Scientist: An arginine on a target helix lies among side chains from two binder helices and the loop between them. The target is a bacterial B3/B4 tRNA-binding domain-containing protein, and the binder is a 76-residue minibinder.

Target: MADKQPEQRGSDPLREEGLTPWEAAPEPGWVEPSLAEELPGLGVAQTTVSAGRGRSPAALKEQLRELSSRFGGAQAINLRQQPIPWAYRVFYRHIGLDPDENPTPAERVSLDRMRDGRFASRNRLDDSLTLAIAEVGVALTAFDADRVDGRLGLRLAGEDEAFEGRASPLLPGTIVIADESRPLEVLFGKTAEGRGVGRATKRTTLAAIRVKGVPDIALEESLWIAASAMLA

Starting binder: KLEAYVQFFYQFADGDPGDLLDEYIERFRESVKYAKDTNDNDEYDDDDPESKANRKLLKSISEDDDDALEAELRAR

The predicted pose of the binder on its target:
Amino acid sequence: MADKQPEQRGSDPLREEGLTPWEAAPEPGWVEPSLAEELPGLGVAQTTVSAGRGRSPAALKEQLRELSSRFGGAQAINLRQQPIPWAYRVFYRHIGLDPDENPTPAERVSLDRMRDGRFASRNRLDDSLTLAIAEVGVALTAFDADRVDGRLGLRLAGEDEAFEGRASPLLPGTIVIADESRPLEVLFGKTAEGRGVGRATKRTTLAAIRVKGVPDIALEESLWIAASAMLA
Amino acid sequence: KLEAYVQFFYQFADGDPGDLLDEYIERFRESVKYAKDTNDNDEYDDDDPESKANRKLLKSISEDDDDALEAELRAR
């Protein structure tokens, strides 16, 4: 379960009132046994919020402005040496992704911040994920909750398996985030068409990816921040 | 940013500030490369002029010119 320590009293109205931003407390997904043996500590946690994509409200844009004021060059320099962002770099190398060519989630947030000169608002979902990733460092992704069948999990792509609607199979050895019926997203990669959060999405499944060295408390805190931002 | 860079430099005045300056230059080089490799200026909600100007500036810098990178860091 996530850490319930106060962060900024008075600045988290949900916690002050004993409310939660999600339909149900975060729950762990499954990991294919052979993958769990090869990559100990790999996991996924998920929750659902009754919100979709769209323009970020003023309160969320203000949170991005506040974040921009305290995330500058010094934070970007120190980022890779922080325990959680570092854990994703280690994991990338273990699965054959070069983190110097493929930014980890926290590094991508930092690069976006530096390129734009601030955390520029995109939409409700992306802005909410940006806040949570910048604050905690945990990898987050999202799906249309009405298009997820059951619990999420992590497994290798099946032989000749492709995303729905695509003829080209996924590359051998690809790790996917899947539901109980189909692959939804290449881990740290592309989301299957129609499974992400689109303009018609009313309910969003948020997923946090744990890698070795990332504590469960961080996953829950990250999901809390993202879900809370979605409801801003 | 410049204030933090200057304070960091003076903190190591009797050390080896060259290594720390190189780290700032390298992270900035990565930011310049990233700005050139991404073309996502149509995904922002009410994209502001300052962000547009920053993206344009980074795209104009040669990422292989350490003196230019250092000069821009000092101006920030």

How should I read the effects of editing it?

Colleague: Every structure and outcome here is computed, and none is confirmed by experiment. That arginine is target R115. Each candidate is compared with the current lead, initially the starting binder.

Scientist: Take E23W+D45E. Binder E23 rests on target I77, while D45 forms salt bridges with target R55 and K61 and a backbone hydrogen bond with S121.

Colleague: The pair is expected to reduce affinity sharply. No reliable bound arrangement emerges, so contacts cannot explain the loss.

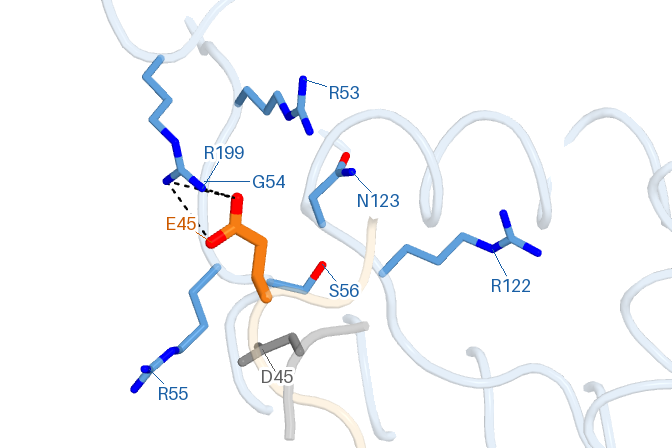
D45E near target R55, S56 and R122, with the old side chain gray, the new one orange and target residues blue. In every panel, a dashed line is a polar contact in that particular model; only those that persist from model to model count as bonds in the text.

Scientist: And Y34F+D45E? Binder Y34 lies against target L111, D112 and R115, hydrogen bonding to D112.

Colleague: Again, affinity is expected to fall steeply, and the binder's placement is uncertain. The shared D45E is a suspect, but neither candidate isolates it.

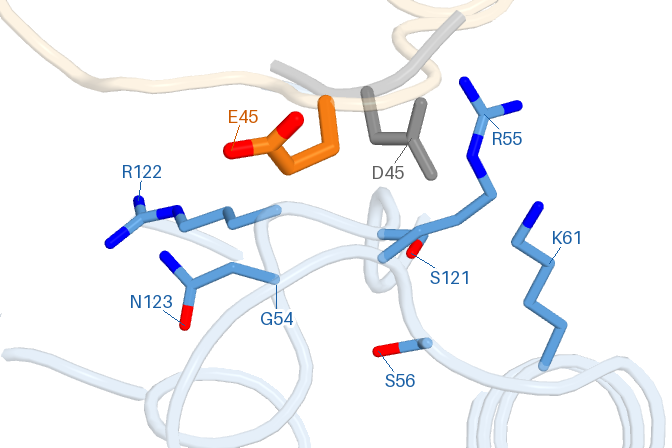
D45E beside target R55, K61 and S121.

Scientist: What about D42E? Binder D42, in the loop, has no lasting contact.

Colleague: This is expected to enhance affinity and becomes the current lead. E42 forms salt bridges with target R115 and R122, despite the like charge of nearby D112. The extra methylene probably brings the carboxylate within reach.

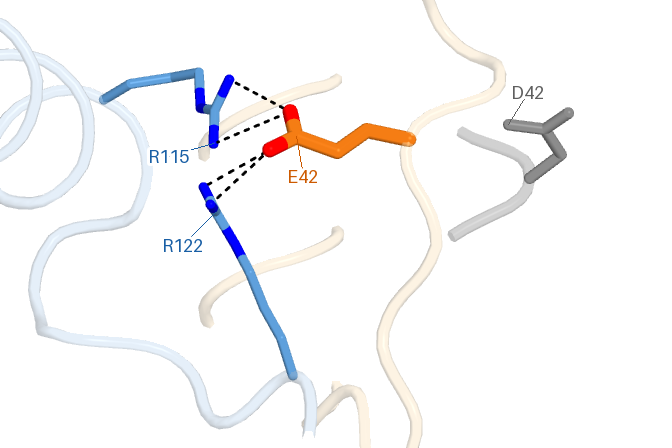
D42E with target R115 and R122, the old binder laid onto the new pose.

Scientist: Next is R27V+D46S. Binder R27, on helix 2, touches target A76, I77 and the similarly charged R80. Binder D46 pairs with target K61.

Colleague: Predicted affinity is about unchanged, so the current lead stays. V27 keeps target A76 and I77, while S46 has no steady partner. Relief from repulsion may offset the lost salt bridge.

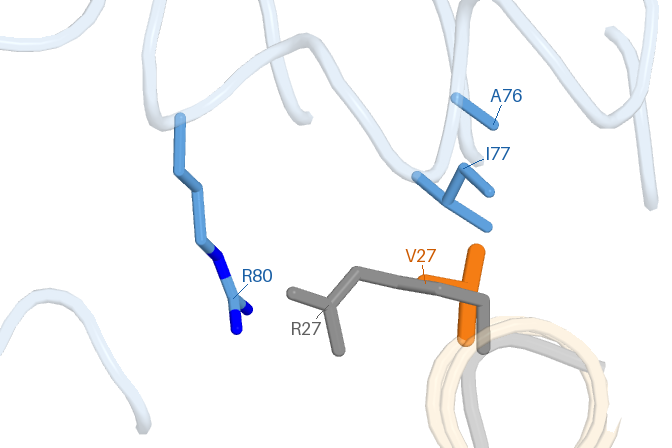
R27V beside target A76, I77 and R80.

Scientist: How does Y44E+L58E fare? Binder Y44, in the loop, hydrogen bonds to target R115 and lies on A120 and R122. Binder L58, on helix 3, leans on target R115.

Colleague: It is expected to reduce affinity greatly, and no dependable pose results. Acids might seem suited to arginines, but perhaps cannot replace the lost packing.

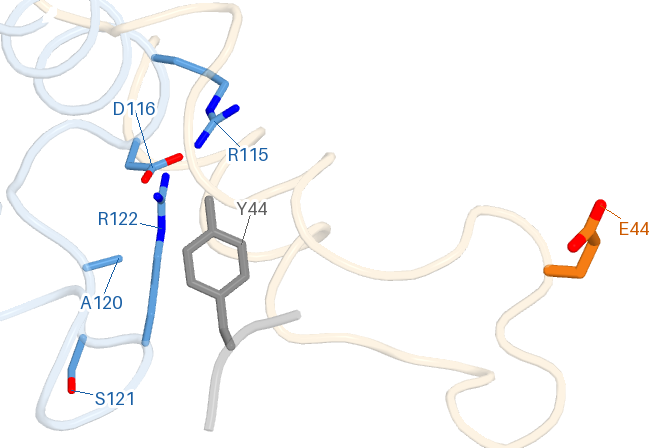
Y44E laid onto the earlier design's pose, near target R115, A120 and R122.

Scientist: Consider R27Y+D37K. Binder R27 still meets target A76, I77 and R80, while binder D37 has no regular partner.

Colleague: Together they are expected to enhance affinity, and both carry forward. Y27 nestles against target A76, I77, L111 and M114, hydrogen bonding to S110 and the L111 backbone. K37 only grazes target E101. A ring with a polar tip plausibly suits that largely nonpolar patch, though neither edit is tested alone.

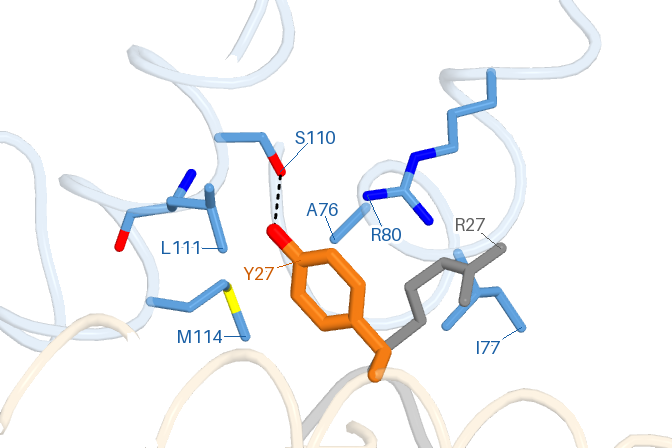
R27Y among target A76, I77, R80, S110, L111 and M114.

Scientist: What of D45Y? Binder D45 bridges to target R55 and K61 and bonds to the S121 backbone.

Colleague: Expected affinity holds level, and the edit is not kept. Y45 lies against target G54, R55 and N123, with a backbone bond to R122. New packing may compensate for the missing charge.

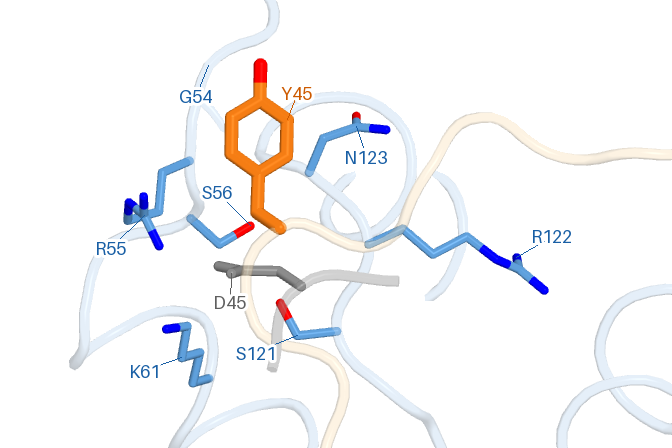
D45Y near target G54, R55, K61, R122 and N123.

Scientist: Then S31W+D48E. Binder S31, on helix 2, brushes target L111 and M114, and binder D48 forms a salt bridge with target R118.

Colleague: A large reduction in affinity is expected. W31 contacts target L111, M114 and R115, and E48 keeps the bridge. However, binder L20 and E23 leave target I77, and binder Y27 loses its bond to target S110. The bulky indole may displace helix 2.

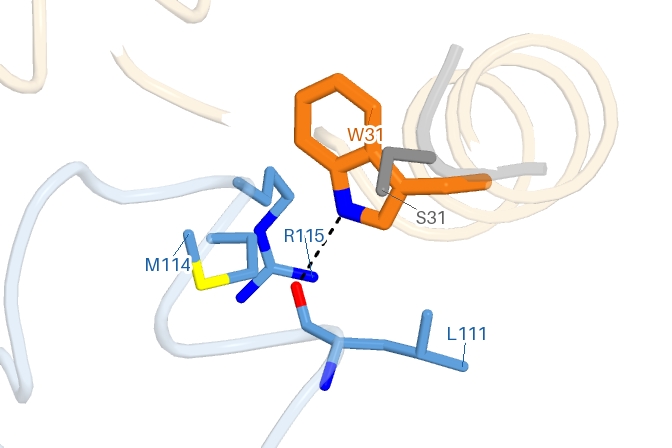
S31W beside target L111, M114 and R115.

Scientist: And Y44A alone? Binder Y44 now hydrogen bonds to target R115 and D116 and rests on D116, A120 and R122.

Colleague: That is expected to reduce affinity severely. A44 makes no lasting contact, and neighbouring binder D45 loses its salt bridges and backbone bond. The tyrosine probably holds the loop in place.

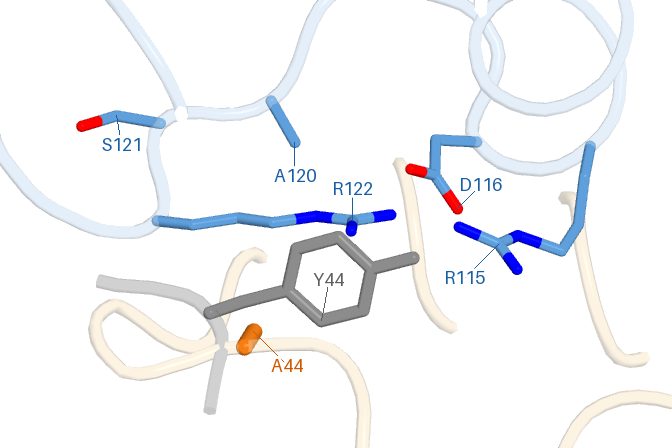
Y44A with target R115, D116, A120 and R122.

Scientist: What happens with L58W, where the binder's leucine touches target R115?

Colleague: Affinity is expected to drop. W58 meets target M114 and R115 and hydrogen bonds to the M114 backbone, so the contacts do not explain the decline.

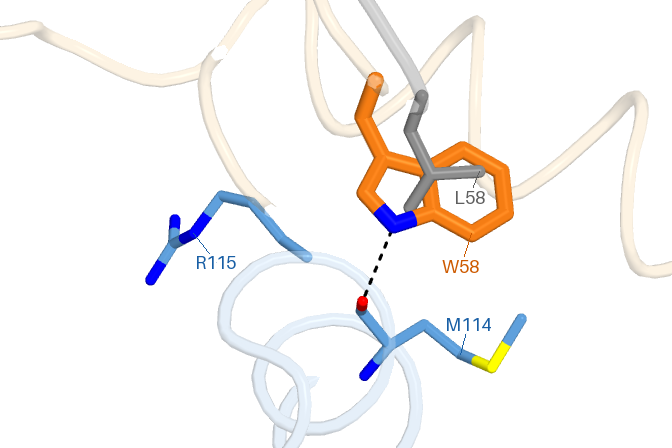
L58W beside target M114 and R115.

Scientist: Now F12V+E43Q. Binder F12, on helix 1, sits against target M114, and binder E43 skims target R122.

Colleague: These edits are expected to reduce affinity. V12 retains target M114 and adds a backbone bond to G73, while Q43 stays peripheral. The contacts offer no clear cause.

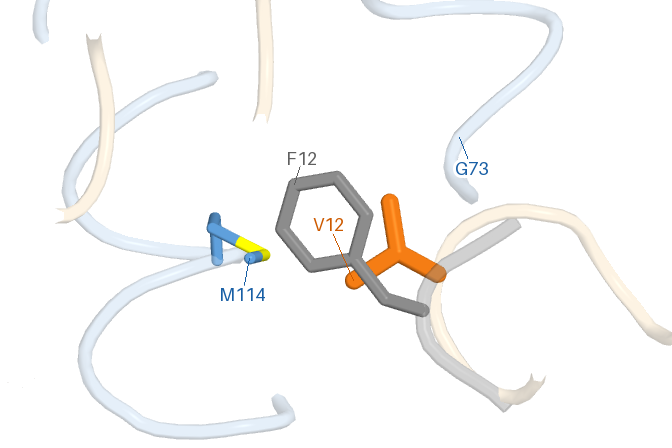
F12V near target G73 and M114.

Scientist: How about E23Q? Binder E23 lies on target I77.

Colleague: No real change in affinity is predicted, and the current lead stands. Q23 keeps that contact, which suggests it does not depend on charge.

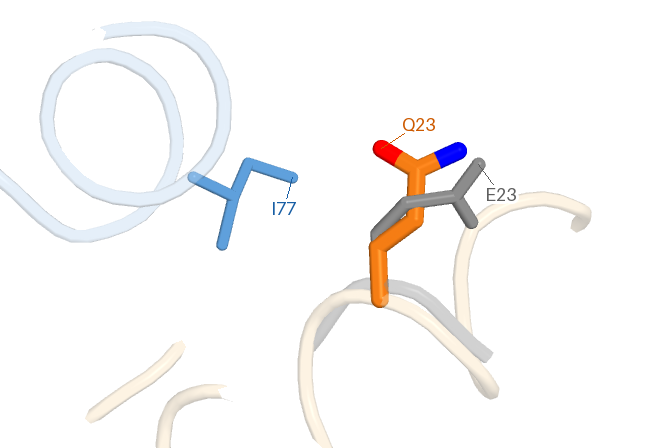
E23Q beside target I77.

Scientist: Take Y24Q+E43D. Binder Y24, on helix 2, covers target G73 and I77 and hydrogen bonds to the A74 backbone. Binder E43 hardly reaches target R122.

Colleague: Expect a large loss of affinity. Q24 keeps only target I77, and D43 remains marginal. Binder F12 and L20 also lose target M114 and I77, respectively. The ring may support this nonpolar cluster, though E43D could contribute.

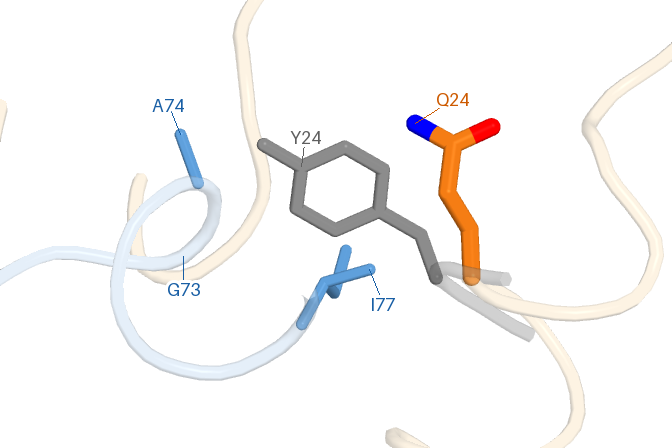
Y24Q with target G73, A74 and I77.

Scientist: What about S31L+D48E? Binder S31 lightly touches target L111 and M114, and binder D48 pairs with target R118.

Colleague: This candidate is expected to enhance affinity and becomes the current lead. L31 fits against target L111, M114 and R115, while E48 adds packing to its salt bridge. D48E also accompanies S31W, so position 31 accounts for the gap between those candidates. Leucine probably fills a space that tryptophan overfills, although its share of the gain over serine is unresolved.

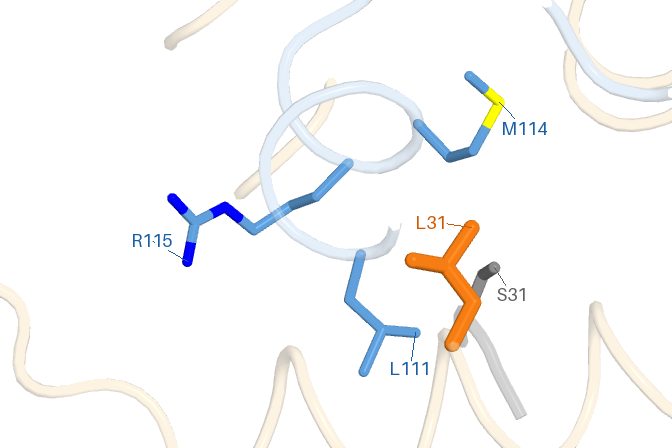
S31L beside target L111, M114 and R115.

Scientist: And Y44E+R55W? Binder Y44 hydrogen bonds to target R115 and R122 and lies over A120. The binder's own R55 touches target R115 and forms a salt bridge with D116.

Colleague: The combination is expected to reduce affinity. E44 scarcely meets target R122, while W55 keeps target R115 and hydrogen bonds to D116. Given Y44A, losing the tyrosine is a likely cause.

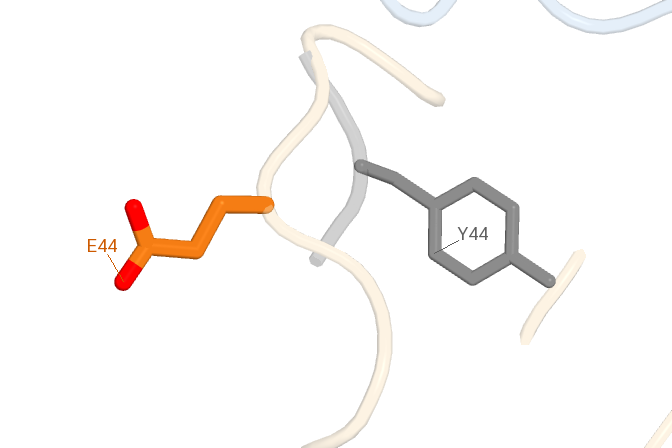
Y44E, with the old binder laid onto the new pose and no target residue close enough to be drawn.

Scientist: Consider F12M. Binder F12 now contacts target G73 and M114.

Colleague: Modelled affinity stays much the same, so phenylalanine remains. M12 still reaches target M114, and a flexible nonpolar chain apparently suffices.

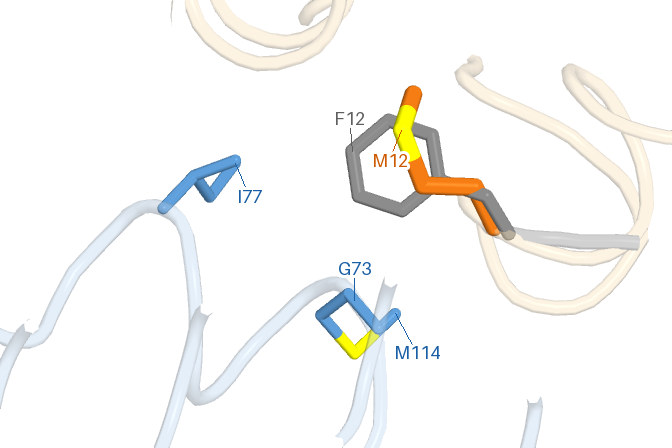
F12M near target G73, I77 and M114.

Scientist: What does F8L+D45G do? Binder F8 grazes target M114 and R115. Binder D45 has its bridges to target R55 and K61 and its backbone bond to S121.

Colleague: It is expected to leave affinity about the same and is not adopted. L8 has no persistent contact, while G45 bonds through its backbone to target S121 and R122. Backbone pairing may matter more here than charge.

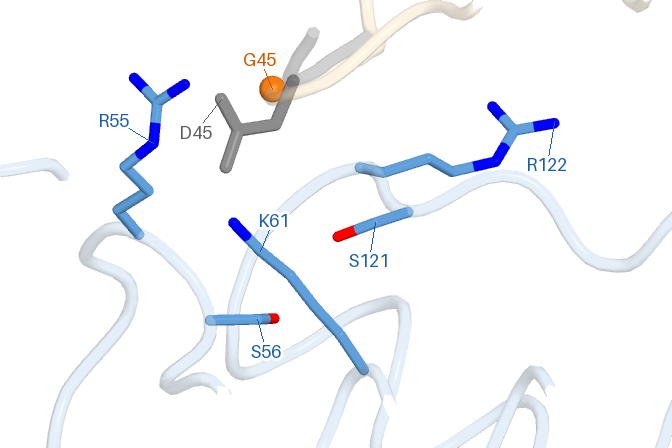
D45G with target R55, K61, S121 and R122.

Scientist: How about Y34N+S51G? Binder Y34 lies on target P103, R108, L111 and D112, hydrogen bonding to D112. Binder S51 bonds to the backbone of target D116.

Colleague: Reduced affinity is expected. N34 touches target L111 and hydrogen bonds to R108, while G51 is almost out of reach of target D116. Lost ring packing, the missing serine bond or glycine loosening helix 3 could each contribute.

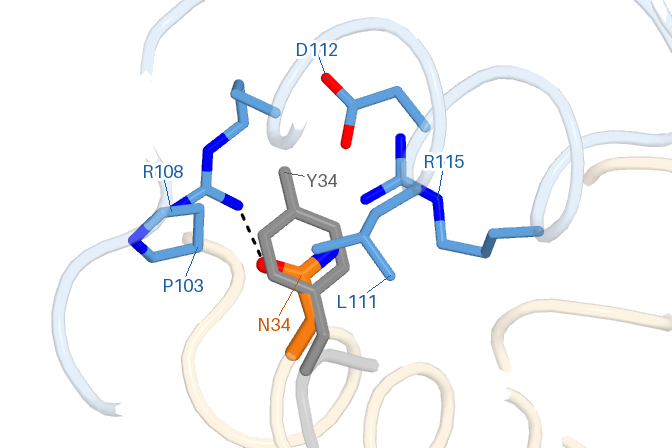
Y34N among target P103, R108, L111, D112 and R115.

Scientist: Which design comes out best overall?

Colleague: The one carrying R27Y+S31L+D37K+D42E+D48E, which is expected to enhance affinity greatly over the start.

Final binder: KLEAYVQFFYQFADGDPGDLLDEYIEYFRELVKYAKKTNDNEEYDDDEPESKANRKLLKSISEDDDDALEAELRAR

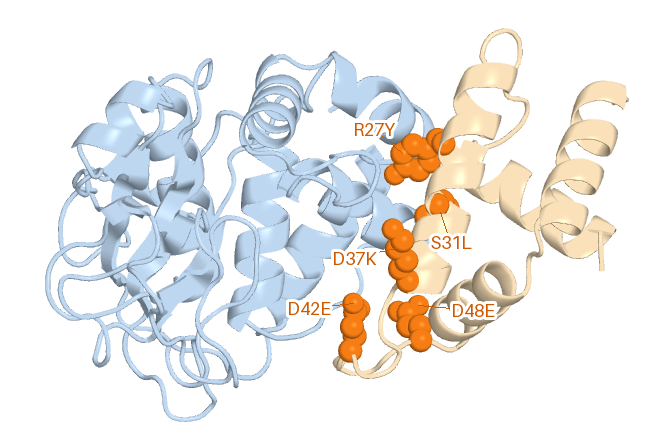
The final complex, with the target pale blue, the binder pale orange and side chains that differ from the start as orange spheres.

Scientist: So what does this target want from a binder?

Colleague: The predictions favor a helix 2 face that combines nonpolar packing with hydrogen bonds. That means tyrosine at 24 for target G73 and I77, at 27 for the patch around target S110 and M114, and at 34 for target L111 and D112. A medium-sized nonpolar side chain, leucine, suits position 31. These preferences come from paired edits, so individual credit is tentative.

In the loop, the clearest preferences are tyrosine at 44 and glutamate at 42, both engaging target R115 and R122. An acid at 48 complements target R118, and leucine is favored over tryptophan at 58. There is latitude for glutamine at 23, methionine at 12, and tyrosine or glycine at 45, where backbone bonding persists.

The predictions argue against replacing the interface tyrosines with small or acidic residues and against tryptophan at 31, and they cast suspicion on glutamate at 45. Although the site is rich in arginines, an acid appears useful where it reaches a partner without sacrificing packing.